Mutations in a minibinder against a Natrialbaceae carboxypeptidase regulatory-like domain-containing protein

The target, a carboxypeptidase regulatory-like domain-containing protein from Natrialbaceae: MRVERPLVLELSRHEVPVGRPIAVRVRDSGNRPIEGAVIEAGSKRERTDARGRCEITFHSPGFWKLVARKSSTERVSYEPAVSLVRAMPRSSTGRRPRRSGPPRL

The starting minibinder: SSKKSDYYVSLRKKKDGTYNAYAQDEETDISFYAIAVYDKEKDGFLLTDEDGNKYFFRISDITEVYYKTKNMVIFKAKIEKLN

Co-folded model of the target and the binder:
């Protein structure tokens, strides 16, 4: 008989500029870290380490759906967890002129 | 029109009691920024985007909540574009 355990998917941020990583943590309902969970987001896949952690970075703006899955064992069936993060466009740097300071020489 | 589409939505509360909204159609990826105003009689939000287009959803149209704090919520809702 398998025990069903929901995964808990935690993100360090739910809105993040493109190009900046977010920290991801996967735990069970008993707050134990889940090693080897696979986080899928679009074409990206990341696996959690022994502390139940990984990082994900998005390079295009928009909402990104994250799904955390862990392969079932004979004794435990893991329910997937879903979360959402918004990757924000970075401010265009073409409008911020380089500061021209006095010549150092 | 009775056309409703699934959107991902971020609402962030402003000092004046309205919300900064960002919404993205789940299927088409078309997105917009809007000001959202709560309608007490309909128990829903009216969104007005930067071009003046209007959208509406009720609290009962929210199907999933992904993140919620005092000032911000990220969720999925069925949203109707108004004419």
């Amino acid at each position: 008989m398998r025990v069903e355990r929901p995964l808990v998917l935690e993100l360090s941020r739910h809105e993040v500029p493109v190009g900046r990583p977010i920290a991801v943590r996967v735990r069970d309902s008993g707050n134990r870290p889940i090693e080897g969970a696979v986080i899928e987001a679009g074409s990206k896949r990341e696996r959690t380490d022994a502390r139940g952690r990984c990082e994900i970075t998005f390079h295009s703006p928009g909402f990104w759906k994250l799904v955390a899955r862990k392969s079932s064992t004979e004794r435990v069936s893991y329910e997937p967890a879903v979360s959402l993060v918004r990757a924000m466009p970075r401010s265009s740097t073409g409008r911020r002129p380089r500061r021209s300071g006095p010549p150092r020489l | 029109s009775s056309k409703k589409s699934d959107y991902y939505v971020s609402l962030r509360k402003k000092k004046d009691g309205t919300y900064n909204a960002y919404a993205q159609d789940e299927e088409t990826d078309i997105s917009f920024y809007a000001i959202a105003v709560y309608d007490k009689e309909k128990d829903g939000f009216l969104l007005t985007d930067e071009d003046g287009n209007k959208y509406f959803f009720r609290i009962s149209d929210i199907t999933e909540v992904y993140y919620k704090t005092k000032n911000m919520v990220i969720f999925k809702a069925k949203i109707e574009k108004l004419n």

All structures and outcomes were computed, by predicting and comparing interfaces, and none was measured.

1. The first candidate carried V9L+T48I+Y66F+I74M. In the starting binder, Tyr66 lay against target Ser83 and Leu84, Ile74 met target His14, Val9 grazed target Phe63, and Thr48 had no lasting contact. In short, better binding was predicted, and this became the working design. Phe66 added target Val82 to its contacts, and Met74 added target Phe63 and Leu84, while the other two positions gained nothing. The longer, flexible methionine may have covered the hydrophobic surface more fully, although no mutation was tested alone.

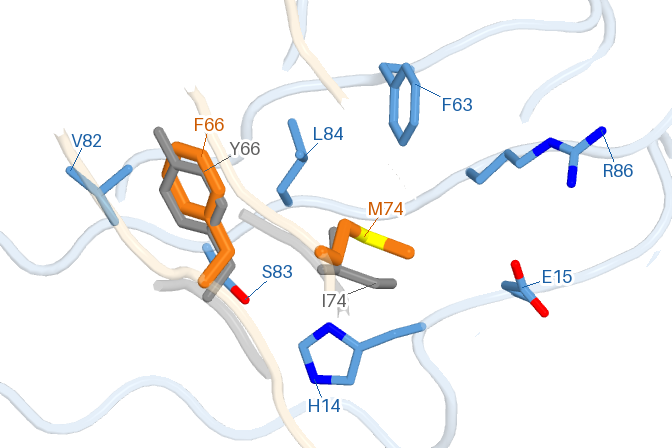
I74M and Y66F near target His14, Phe63, Val82, Ser83 and Leu84, with old side chains in gray, new ones in orange and target residues in blue. Only one of the repeated predictions is pictured each time, with dashes for its possible hydrogen bonds; a bond that most other predictions lack is treated as absent in the text.

2. Y67N+M74V changed binder Tyr67, which rested on target His14, and Met74, which spanned target His14, Phe63 and Leu84. On the target, the pair was a probable severe impairment in the predictions. The binder could not be placed with confidence, so its new contacts were unknown. Both replacements were smaller and may have left His14 and its hydrophobic neighbors poorly covered.

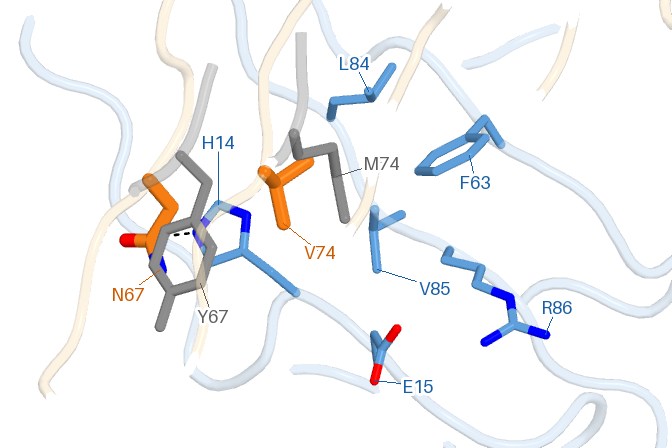
M74V and Y67N near target His14, Phe63 and Leu84.

3. Y8M+L9M+S10Y+Y67Q mainly altered the binder's first strand. Tyr8 had contacted target Phe63 and Leu84, Ser10 had touched that phenylalanine and Leu9 had brushed it, while Tyr67, on the sixth strand, had met target His14. Benchmarked against the working design, the candidate ranked far lower for predicted binding. No reliable arrangement of the complex emerged. A tyrosine in place of the small serine may have crowded Phe63, but the loss of two contacting rings was an equally plausible cause.

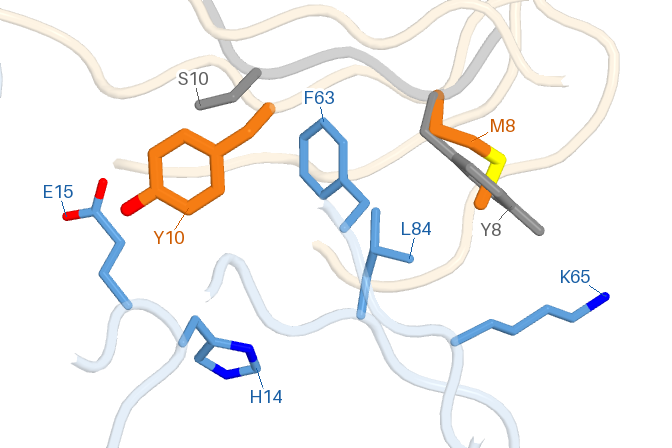
S10Y and Y8M near target Glu15, Phe63, Lys65 and Leu84.

4. L9F+R12K+Y67T+M74I replaced binder Arg12, which formed a salt bridge with target Glu15, and Leu9, at the fringe of target Phe63. Binder Tyr67 and Met74 had shared target His14, with Met74 also reaching target Phe63 and Leu84. Predicted affinity was classed as severely compromised. The binder's position was too uncertain to assign contacts. Lysine kept the charge but lacked arginine's ability to form paired hydrogen bonds with a carboxylate, one possible cost among the four changes.

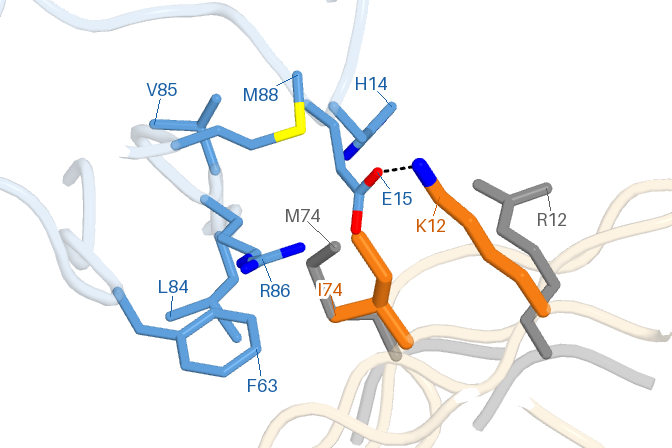
M74I and R12K near target His14, Glu15, Phe63 and Leu84.

5. Y8I+S10N changed two first-strand binder residues that touched target Phe63, with Tyr8 also lying against target Leu84. When placed in the working design, the pair shifted predicted binding very unfavorably. No dependable binding geometry was found. Isoleucine is hydrophobic but offers no flat aromatic face, and asparagine needs more room than serine, so either could have spoiled the fit around Phe63.

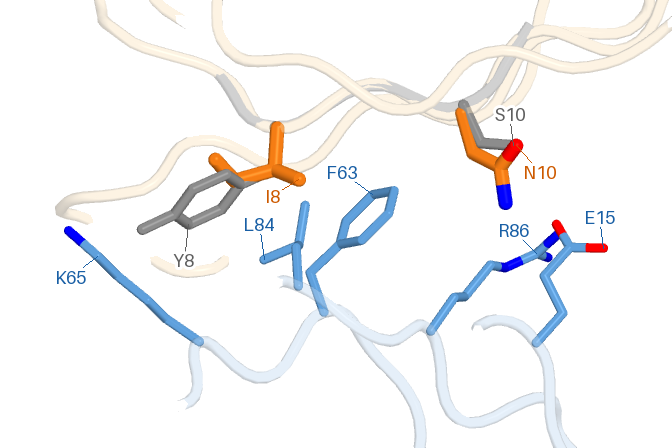
Y8I and S10N, overlaid on the working design's pose, near target Glu15, Phe63 and Leu84.

6. Q24V+Y33H exchanged two hydrogen-bonding residues of the binder. Gln24, on the second strand, had bonded to the backbone of target Phe63 and lain against that residue, while Tyr33, on the third, had bonded to target Arg86. The short version of the prediction was much worse binding. The modelled complex was unreliable. Valine's side chain cannot form a hydrogen bond and histidine has a shorter reach than tyrosine, so both polar links may have been lost.

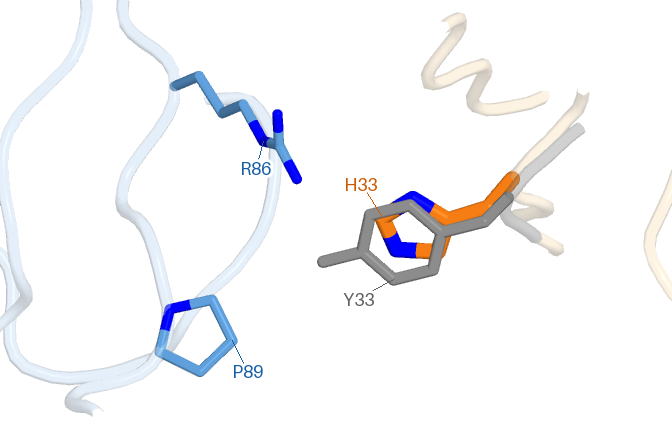
Y33H near target Arg86 and Pro89.

7. F66E+Y67S replaced adjacent rings on the binder's sixth strand, Phe66 over target Val82, Ser83 and Leu84, and Tyr67 beside target His14. The computed effect on the target was a probable large impairment. The candidate had no well-defined placement. Burying glutamate against a largely nonpolar patch would cost it water without supplying a countercharge, and serine would cover little of His14, so both may have contributed.

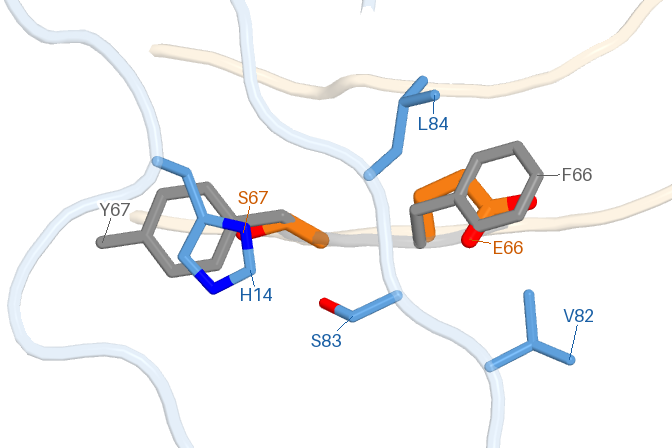
F66E and Y67S, overlaid on the working design's pose, near target His14, Val82, Ser83 and Leu84.

8. Q24L+E50I changed binder Gln24, the hydrogen-bond partner of the target Phe63 backbone, and Glu50, a loop residue with no regular target contact. Against the working design, this variant ranked much lower for modelled binding. Its contacts could not be read with confidence. Leucine approximates glutamine's size without its amide, which suggested that the backbone hydrogen bond mattered, although an effect of the loop mutation could not be excluded.

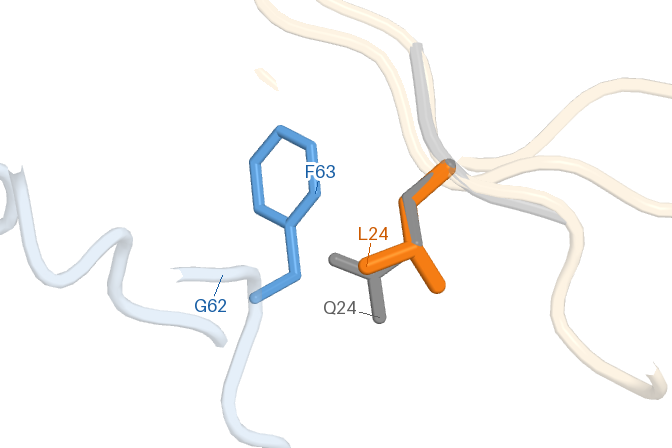
Q24L, overlaid on the working design's pose, near target Gly62 and Phe63.

9. N20D+Y22W lay on the binder's second strand, where Tyr22 had contacted target Phe63 and Arg86 and Asn20 had made no consistent contact. Predicted affinity was classed as improved, and the candidate became the working design. Trp22 kept both partners, while Asp20 acquired none. The binder shifted on the target, and its Tyr33 lost the hydrogen bond to Arg86. The broader indole may have suited both the phenyl ring and the arginine cation, though a longer-range contribution from the new negative charge remained possible.

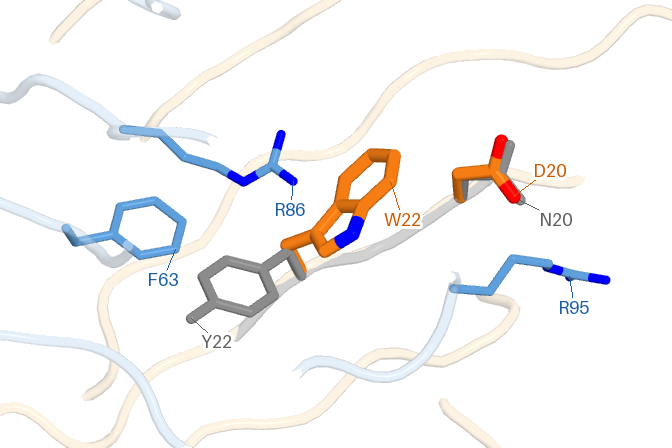
Y22W and N20D near target Phe63, Arg86 and Arg95, with the previous binder overlaid on the new pose.

10. Y8E+R12K changed binder Tyr8, which by then touched target Phe63, Lys65 and Leu84, and Arg12, still paired with target Glu15. Introduced into the working design, these mutations moved expected binding sharply downward. No trustworthy complex was obtained. Glutamate might in principle have attracted Lys65, but any such benefit was apparently outweighed by losing the ring, altering the salt bridge, or both.

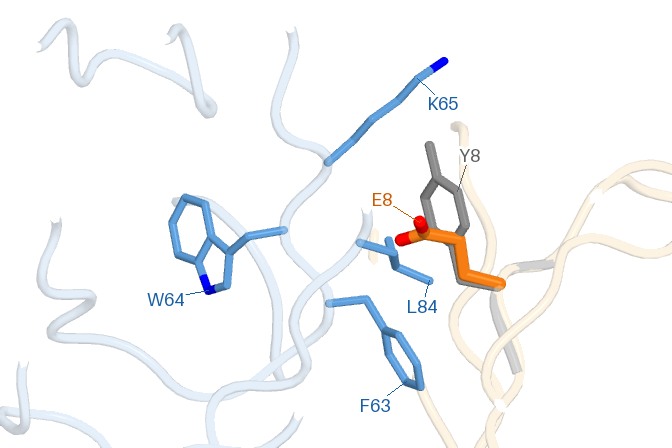
Y8E, overlaid on the working design's pose, near target Phe63, Lys65 and Leu84.

11. Y8K+D29H+E50F+D51K replaced the same binder tyrosine, on target Phe63, Lys65 and Leu84, along with three acidic residues that had no stable target contact. In brief, far worse binding was predicted. Where the binder would sit was unresolved. Lys8 would have put a positive charge near target Lys65 in place of an aromatic contact, and the overall gain in positive charge may have been unfavorable against this arginine-rich target.

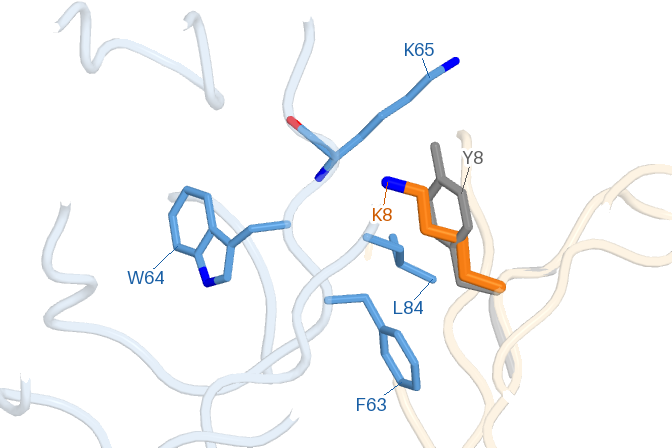
Y8K, overlaid on the working design's pose, near target Phe63, Lys65 and Leu84.

12. W22D+Q24W moved tryptophan along the binder's second strand. Trp22 had lain against target Phe63 and Arg86, and Gln24 had touched Phe63 and bonded to its backbone. On the target, the predictions indicated a probable major impairment. The binder changed position, with Asp22 only skimming Phe63 and Arg86, and Trp24 resting on Phe63 without the hydrogen bond. A ring at position 24 apparently could not make up for the lost interactions, and the aspartate formed no salt bridge with Arg86.

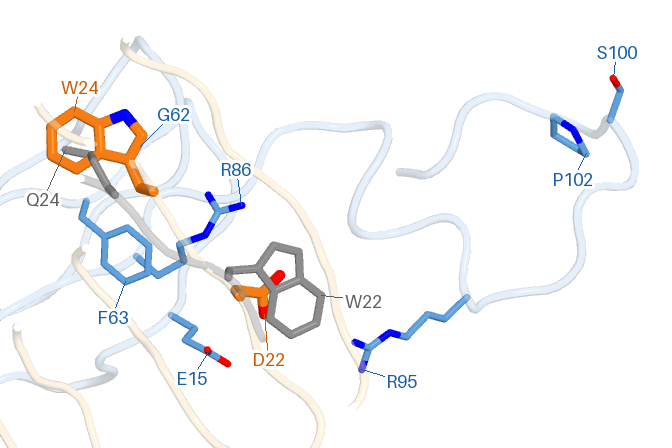
W22D and Q24W near target Gly62, Phe63 and Arg86.

13. W22F+Y67G altered binder Trp22, on target Phe63 and Arg86, and binder Tyr67, on target His14. Compared with the working design, the candidate ranked lower for predicted binding. Phe22 retained both partners and binder Tyr33 regained its hydrogen bond to Arg86, but Gly67 scarcely reached His14. Reduced contact area at either position could have explained the decline. The complex was still modelled without Tyr67, so that ring was not indispensable for docking in this background.

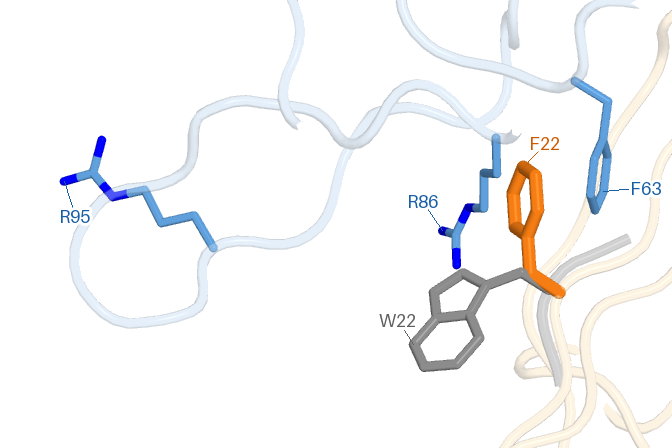
W22F near target Phe63, Arg86 and Arg95.

14. Q24V+E50Y changed binder Gln24, bonded to the target Phe63 backbone, and the loop residue Glu50, which had no steady partner. When placed in the working design, the pair shifted predicted binding unfavorably. Val24 touched Phe63 without the hydrogen bond, and Tyr50 brushed target Arg96, Pro97 and Arg99. As the binder moved, its Tyr8 traded target Phe63 for Val82, its Ser10 hydrogen-bonded to target Arg86 instead of Glu15, and its Phe66 left target Ser83. This suggested that Gln24 helped hold the interface in register, although Tyr50 might also have driven the movement.

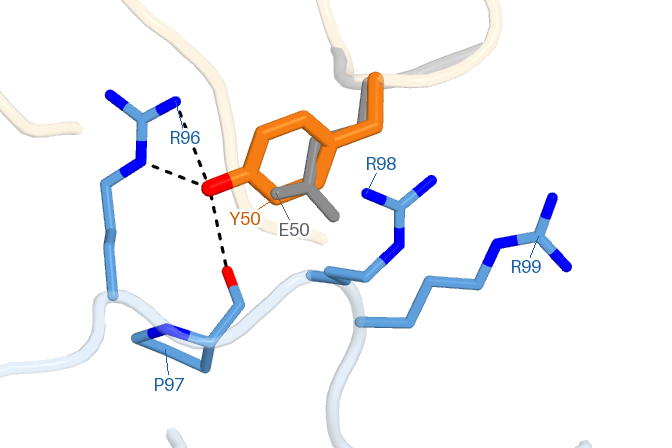
E50Y near target Arg96, Pro97, Arg98 and Arg99, with the previous binder overlaid on the new pose.

15. I59V+M72H changed Ile59, a binder loop residue without persistent target contact, and Met72, which lay on the seventh strand against target Glu15. Computed affinity fell in the improved class, and both mutations entered the working design. The binder shifted, with His72 still against Glu15 and Val59 still unengaged. A polar imidazole may have been a better neighbor for the carboxylate than methionine, but no new bond appeared, and the contacts alone did not explain the gain.

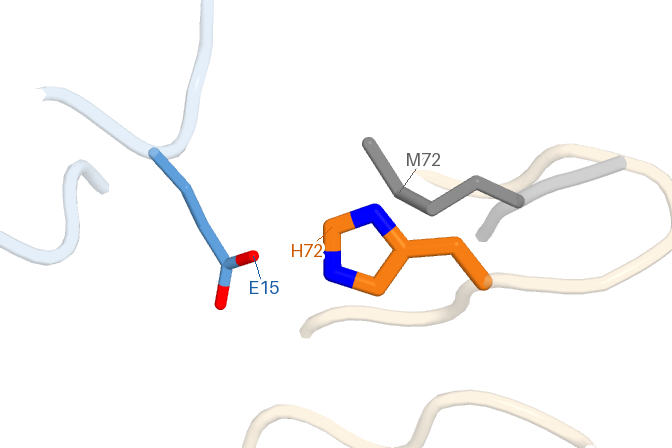
M72H beside target Glu15.

16. Q24F+M74Y put aromatic rings in place of binder Gln24, bonded to the target Phe63 backbone, and Met74, which then touched target His14, Glu15, Phe63, Leu84, Val85 and Arg86. The short version was a prediction of far weaker binding, and the working design was retained. The candidate could not be positioned reliably. Phenylalanine could not supply glutamine's hydrogen bond, and a rigid tyrosine may not have fitted the space to which methionine had adapted.

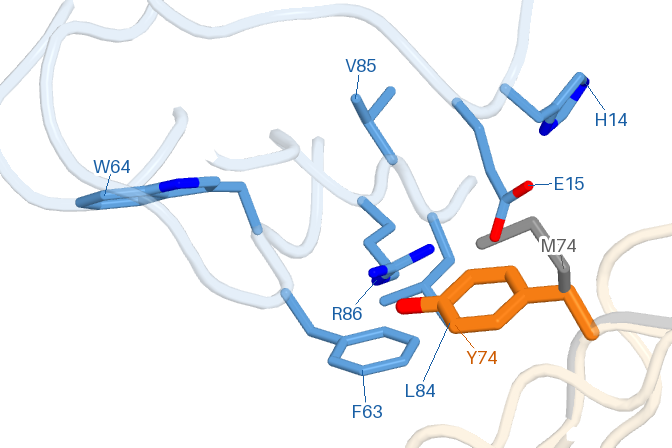
M74Y, overlaid on the working design's pose, near target His14, Glu15, Phe63, Leu84, Val85 and Arg86.

The best design overall was candidate 15, which had accumulated V9L+N20D+Y22W+T48I+I59V+Y66F+M72H+I74M from candidates 1, 9 and 15. It ranked far above the starting binder for predicted binding, and its interface was modelled with confidence.

Its sequence: SSKKSDYYLSLRKKKDGTYDAWAQDEETDISFYAIAVYDKEKDGFLLIDEDGNKYFFRVSDITEVFYKTKNHVMFKAKIEKLN

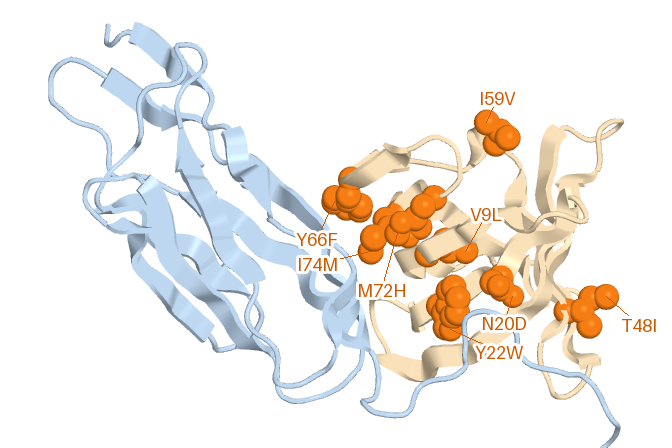
The whole final complex, with the target in pale blue, the binder in pale orange and the side chains that differ from the start as orange spheres.

The predictions favored a binder that surrounded target Phe63 and covered the nearby strand from Val82 to Arg86. Aromatic binder residues supplied much of this cover: Tyr8 on target Phe63, Lys65 and Leu84, Trp22 on target Phe63 and Arg86, and Phe66 on target Val82 to Leu84. Binder Tyr67 covered target His14, and the flexible Met74 spanned the space between that histidine and the hydrophobic patch. Polar side chains were favored opposite polar groups, with binder Gln24 bonding to the Phe63 backbone, and target Glu15 receiving a salt bridge from Arg12, a hydrogen bond from the small Ser10 and contact from His72.

The predictions disfavored candidates that removed the ring at binder position 8, 22, 66 or 67, including those with charges at the first three. They also disfavored those that made position 24 hydrophobic, enlarged Ser10, exchanged Arg12 for lysine, or put a branched or aromatic residue at position 74. Because every candidate carried several mutations, these preferences were inferred from combinations and were not established one residue at a time.